The starting design is a 117-residue nanobody that sits against a largely helical face of the phosphocarrier protein HPr from Aquisphaera. All structures and effects on binding here are computed estimates, untested by experiment.

Target sequence: METRVDADAECPAPVARREVTIVNAYGLHMRPSTRFVKLAGTFRSDVWVDFRGARANGKSLLEMTCLGAEHGTSLEIEAKGPDAEQAVAALAELVAAGFHMDDENS

Starting nanobody: QVQLAESGGGLVQPGGSLRLSCSASGGTSSIFAMGWYRQAPGKQRELVASIFNLERDFTNYADSVKGRFTISRDNVEKRVYLEMNNLKPEDTAVYYCNADADFVDYWGQGTQVTVSS

Numbering is sequential along each chain, not by an antibody scheme. In the binder's CDR1, F32 rests on target R35, L94 and H100. In CDR2, F52 lies against target K38, L39 and T42, and F58 against target L39 and F43, while L54 and E55 meet target A90 and E93, respectively. Framework N60 touches target T42. In CDR3, D100 and D105 form salt bridges with target K38, and F103 covers target R31, R35 and M101. Each trial edits the baseline, the best binder so far.

## Trial 1: D100E

Problem: What happens when D100E lengthens an acid in CDR3?

Solution: Predicted affinity falls. D100 pairs with target K38, whereas the variant has no reliable pose. The charge is unchanged, so the extra reach may fit poorly in this setting.

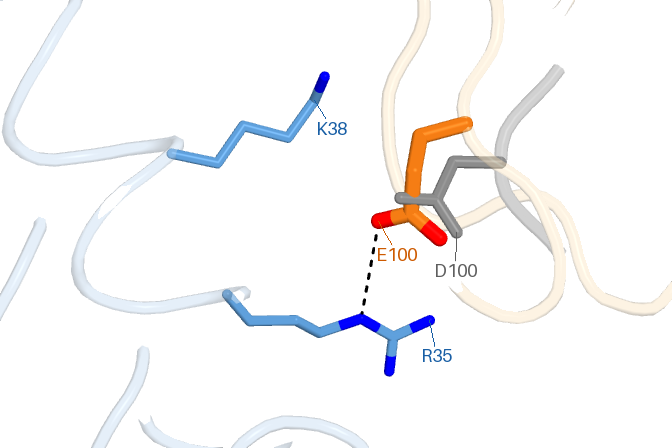
D100E near target R35 and K38, with the old side chain gray, the new one orange and target residues blue. In every panel, a dashed line is a polar contact in that particular model; the description keeps to bonds found in a majority of the models.

## Trial 2: L54R and R56K

Problem: How does CDR2 respond to L54R together with R56K?

Solution: The modelled interface deteriorates sharply. L54 rests on target A90 and R56 grazes target A89 and E93, but the variant cannot be placed with confidence. Putting a charge at a nonpolar contact is a plausible cause, though neither edit is isolated.

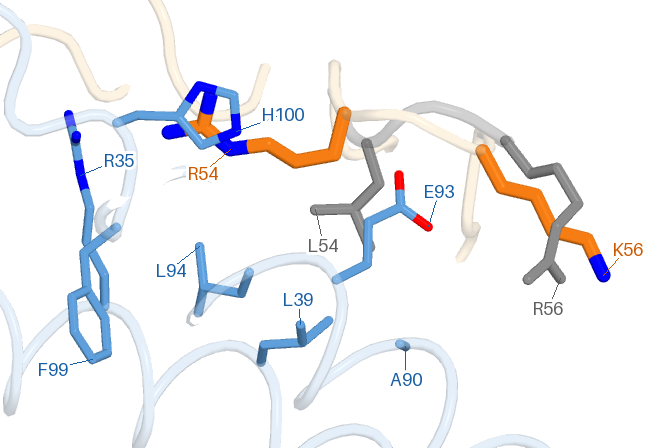
L54R and R56K laid onto the earlier pose, near target A90, E93 and L94.

## Trial 3: F52W

Problem: What does a larger aromatic ring, F52W, do in CDR2?

Solution: The modelled interaction gets much weaker. Phenylalanine fits against target K38, L39 and T42, while tryptophan yields no dependable pose, suggesting too little room beside this helix.

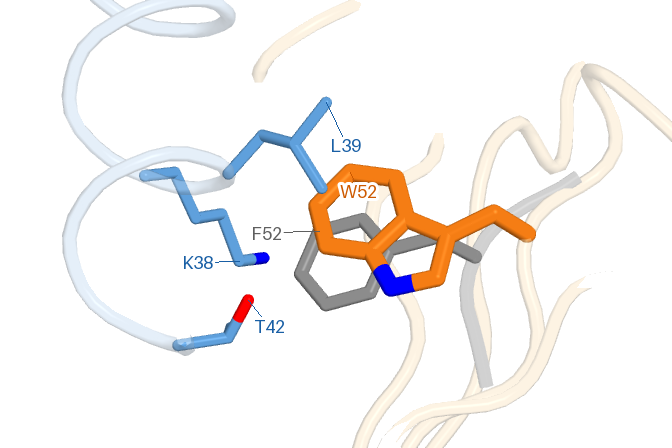
F52W beside target K38, L39 and T42.

## Trial 4: F52L

Problem: And what of a smaller side chain there, F52L?

Solution: This edit is computed to be unfavorable. Leucine keeps target L39 but loses K38 and T42, and binder E55 loses its backbone hydrogen bond to target E93. Leucine's shape may cover this patch less well.

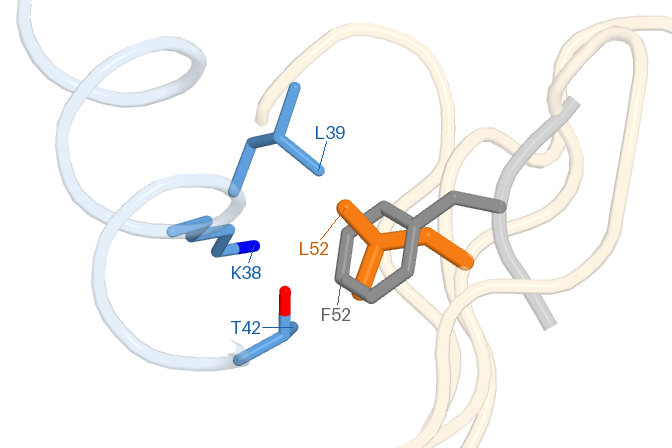
F52L beside target K38, L39 and T42.

## Trial 5: F103Y

Problem: Does adding a hydroxyl in CDR3 with F103Y matter?

Solution: Predicted affinity is about the same, and the baseline stays. The ring keeps target R31 and M101 and trades target R35 for target D103, apparently an even exchange.

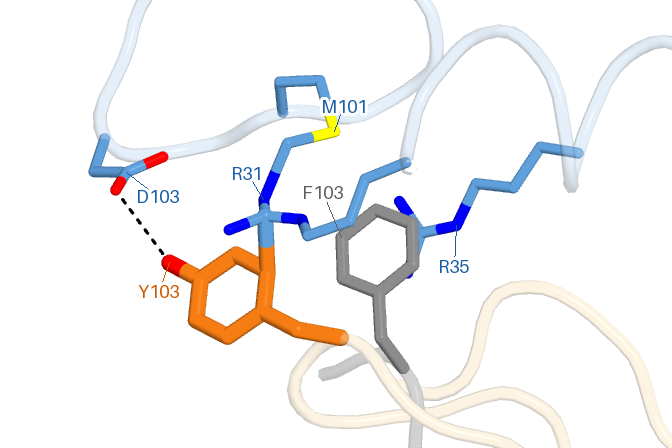
Binder F103Y among target R31, R35, M101 and D103.

## Trial 6: E55Y

Problem: What follows when E55Y replaces a CDR2 acid with an aromatic ring?

Solution: The modelled interaction holds level, so E55 remains. Tyrosine removes a negative charge near target E93 while preserving the packing and backbone hydrogen bond there. That repulsion seems to cost little.

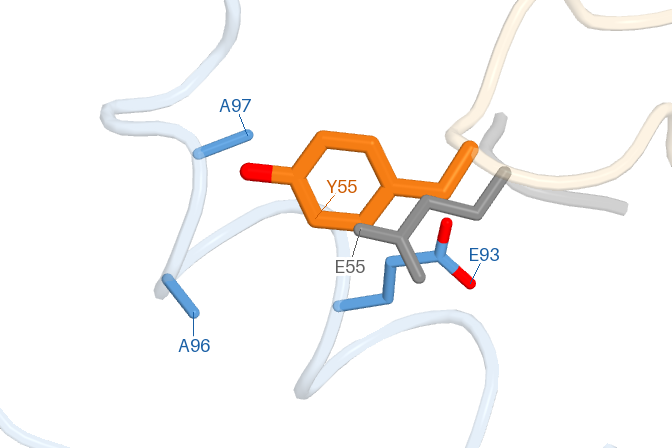
E55Y near target E93, A96 and A97.

## Trial 7: F32I

Problem: How does F32I, exchanging a ring for a branched chain, fare in CDR1?

Solution: Predicted affinity falls steeply. F32 spans target R35, L94 and H100, and with isoleucine no convincing pose emerges. A flat ring may be needed to lie along the arginine and reach the leucine.

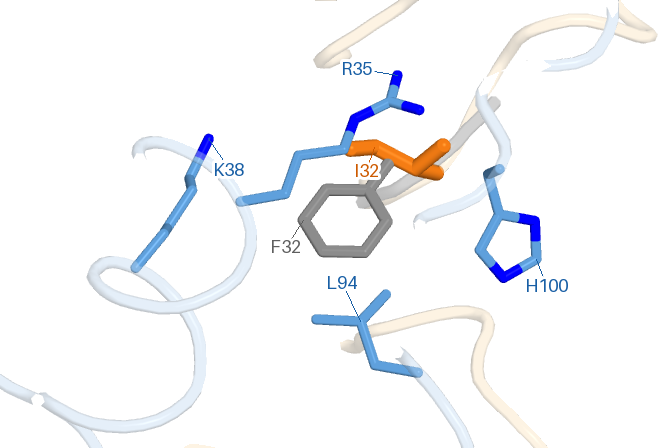
F32I laid onto the earlier pose, near target R35, L94 and H100.

## Trial 8: N53P and D102N

Problem: What comes of combining N53P in CDR2 with D102N in CDR3?

Solution: The modelled interface improves, and both edits enter the baseline. Position 53 only brushes target H100 before and after, while position 102 keeps a faint contact with target R35 and leaves R31. Binder L54 gains packing against target E93, and binder F32 loses target H100. Proline may stiffen its loop, but the contacts do not explain the gain, and neither edit can take sole credit.

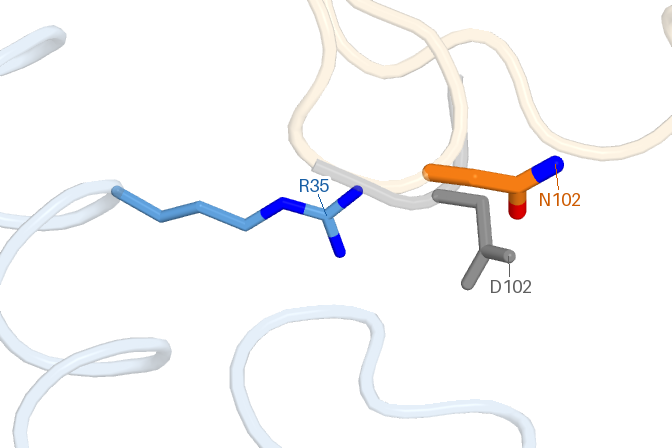
D102N beside target R35.

## Trial 9: A33F

Problem: What happens when A33F puts a large ring at a small CDR1 position?

Solution: The edit is computed to be strongly unfavorable. Alanine scarcely reaches target K38, whereas phenylalanine presses against it. The added contact may crowd a lysine that the binder's acids also need to reach.

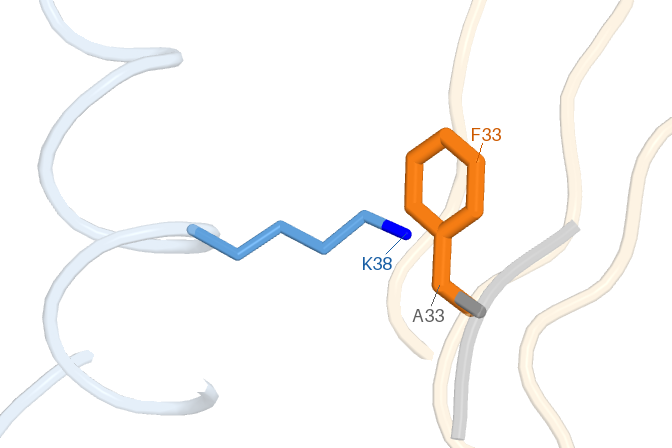
A33F beside target K38.

## Trial 10: F32Y

Problem: How does CDR1 take an added hydroxyl, F32Y?

Solution: The modelled interaction gets weaker. Tyrosine retains target R35 and L94 and adds H100, but binder L54 and E55 lose their packing on target E93, along with the E55 backbone hydrogen bond. Accommodating the hydroxyl may displace CDR2.

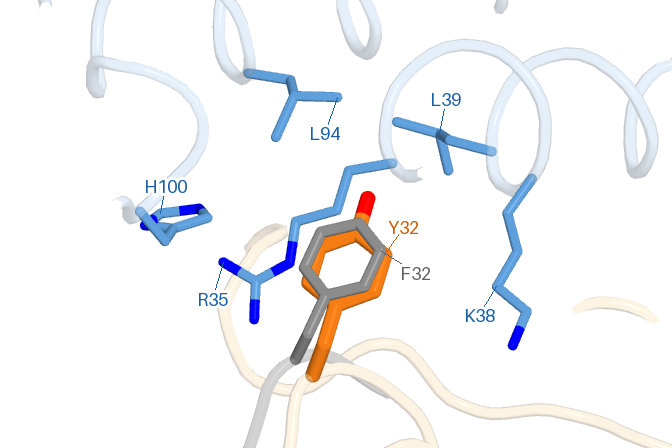
F32Y among target R35, L94 and H100.

## Trial 11: L54E

Problem: What does an acid do in CDR2, with L54E?

Solution: Predicted affinity drops greatly. Leucine lies against target E93, while the glutamate variant finds no trustworthy pose. Like charges may repel, although the earlier variant carrying arginine hints that either charge could be unwelcome.

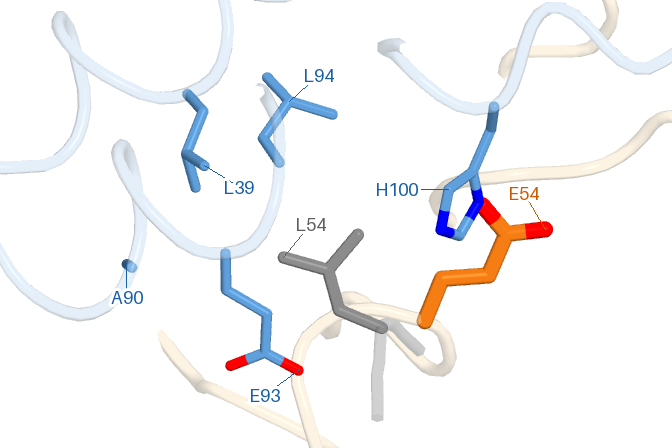
L54E laid onto the earlier pose, near target L39, A90 and E93.

## Trial 12: F32I

Problem: How does F32I fare now that the baseline carries P53 and N102?

Solution: Again the modelled interface deteriorates badly. The ring's contacts with target R35 and L94 give way to an uncertain pose, reinforcing the inference that hydrophobicity alone is insufficient here.

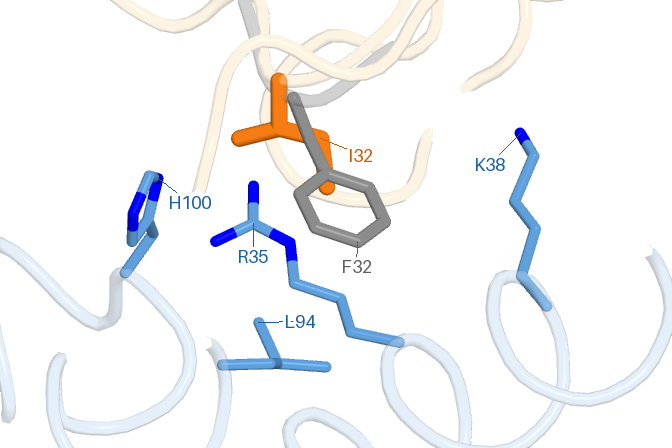
F32I overlaid on the preceding baseline's pose, near target R35 and L94.

## Trial 13: F52I

Problem: What does F52I, a side chain branched close to the backbone, do in CDR2?

Solution: Predicted affinity rises, and I52 joins the baseline. Isoleucine holds target K38 and L39 but releases T42, and the pose shifts. Binder F58 takes up target T42, binder L54 moves from target E93 to L39, and binder N60 hydrogen bonds to the backbone of target G41. Binder E55 gives up its packing and backbone hydrogen bond with target E93. Since leucine is the same size and fares worse, the branching probably matters, perhaps by letting neighboring residues settle differently.

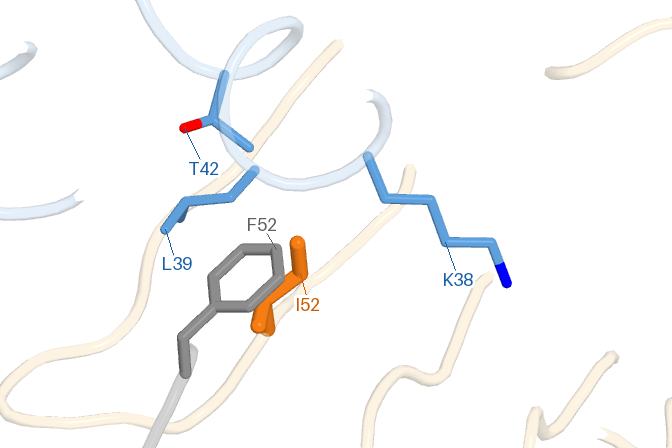
F52I beside target K38, L39 and T42.

## Trial 14: D100E

Problem: What does D100E in CDR3 do on this baseline?

Solution: The modelled interaction gets stronger, and the edit is kept. Aspartate bridges only to target K38, whereas glutamate reaches both R35 and K38. Binder L54 also gains target H100. The contrast with trial 1 suggests that the intervening edits position the longer acid to serve both positive charges.

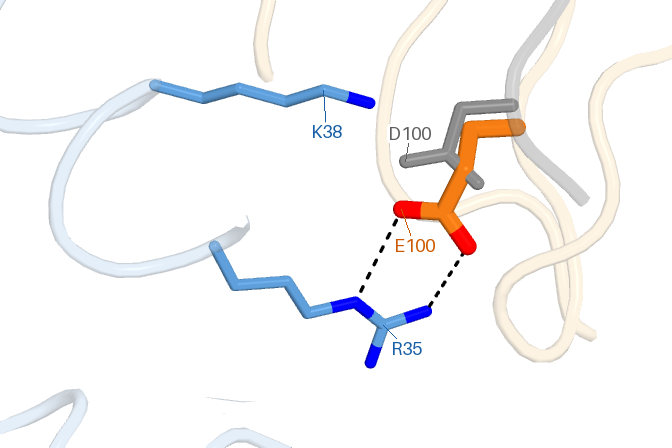
D100E with target R35 and K38.

## Trial 15: A33F

Problem: With I52 and E100 in place, how does A33F fare in CDR1?

Solution: Predicted affinity falls a long way. Alanine has no stable target contact, while phenylalanine leans on target K38, and binder E100 loses its salt bridge to that lysine. This supports the idea that bulk here obstructs charge pairing.

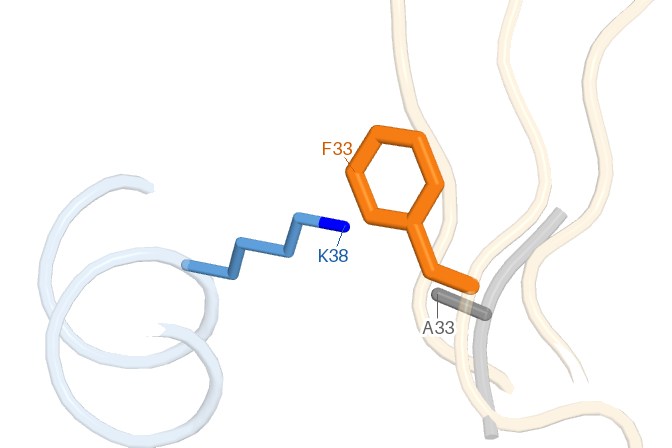
A33F next to target K38.

## Trial 16: D105F

Problem: What if D105F swaps a CDR3 acid for a hydrophobic ring?

Solution: The swap is computed to be highly unfavorable. D105 now only skims target K38, yet the variant has no well-defined pose. So light a contact does not explain the loss, though the acid might support the loop's shape or complement the nearby positive charge.

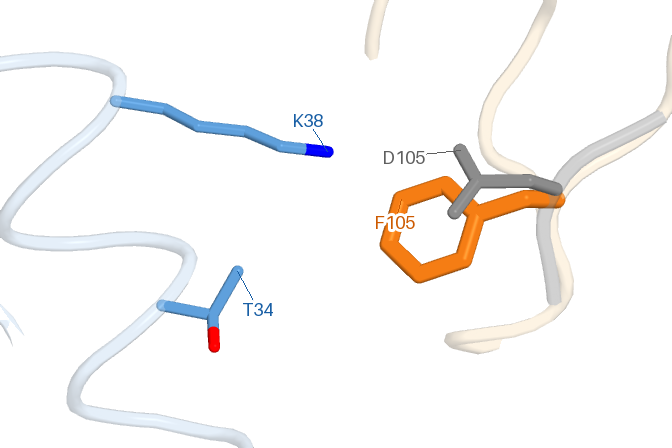
D105F laid onto the earlier pose, near target T34 and K38.

## Trial 17: F58N

Problem: How does a small polar side chain, F58N, behave in CDR2?

Solution: The modelled interface deteriorates markedly. F58 covers target L39, T42, F43 and A90, while asparagine keeps L39 and hydrogen bonds to T42. Binder I52 loses target K38, binder L54 loses target H100, and binder N60 loses its bond to target G41. Binder L54 and E55 regain their hold on target E93, but this apparently cannot replace the ring's broad nonpolar contact.

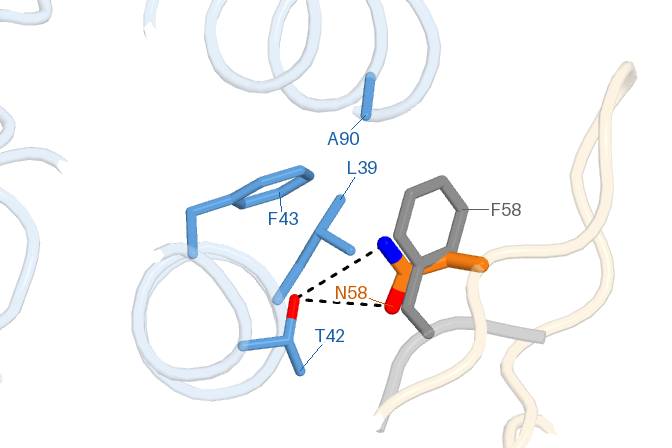
F58N among target L39, T42, F43 and A90.

## Trial 18: A33F and F58N

Problem: What happens when A33F and F58N come together?

Solution: The modelled interaction gets far weaker. F33 adds contact with target K38, while N58 merely grazes the patch that F58 covers. The pose shifts: binder L54 gains target A90 and binder E55 regains its backbone bond to target E93, but binder I52 and N60 lose target K38 and G41, respectively. Neither edit rescues the other.

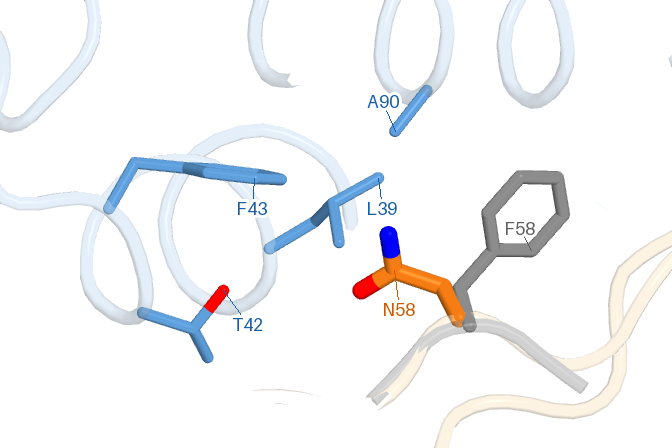
F58N with the old binder laid onto the new pose, near target L39, T42, F43 and A90.

## Trial 19: E55N

Problem: What does a neutral amide, E55N, change in CDR2?

Solution: Predicted affinity hardly moves, and the baseline stands. A like-charge encounter with target E93 becomes a hydrogen bond, while binder L54 loses target H100. These changes may cancel, or the charge may simply matter little, as E55Y suggests.

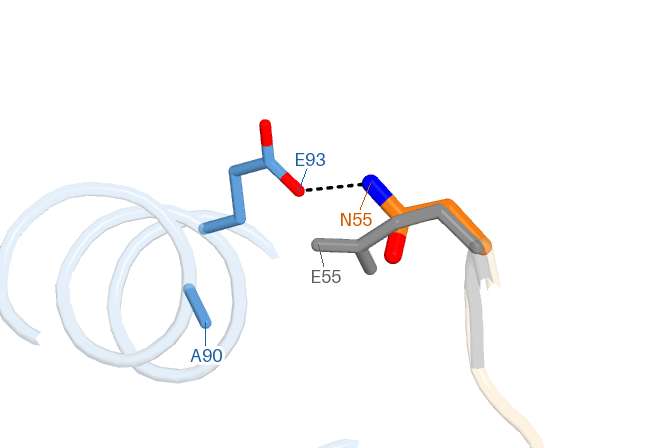
E55N near target A90 and E93.

## What the target wants

The best design is that of trial 14, carrying F52I, N53P, D100E and D102N. It is computed to be far more favorable than the start, and its interface is modelled with confidence.

Final nanobody: QVQLAESGGGLVQPGGSLRLSCSASGGTSSIFAMGWYRQAPGKQRELVASIIPLERDFTNYADSVKGRFTISRDNVEKRVYLEMNNLKPEDTAVYYCNAEANFVDYWGQGTQVTVSS

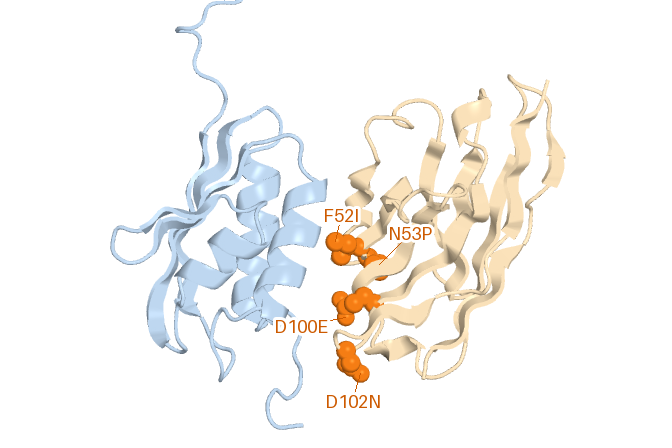
The final complex, with the target pale blue, the binder pale orange and side chains that differ from the start as orange spheres.

The predictions favor nonpolar side chains of particular shapes. Binder F32 lies on target R35 and L94, binder F58 covers target L39, T42, F43 and A90, and binder I52 fits against target K38 and L39. Binder L54 meets target L39 and H100, while binder N60 bonds to the backbone of target G41. At binder position 103, either phenylalanine or tyrosine serves against target R31 and M101.

They also favor acids facing target R35 and K38: glutamate at binder position 100, once the other retained edits are present, with D105 left in place. Binder P53 and N102 are supported only as a pair, and position 55 tolerates glutamate, tyrosine or asparagine. In the binder, the models argue against bulk at 33, isoleucine or tyrosine at 32, tryptophan or leucine at 52, an acid and possibly any charge at 54, asparagine at 58 and phenylalanine at 105.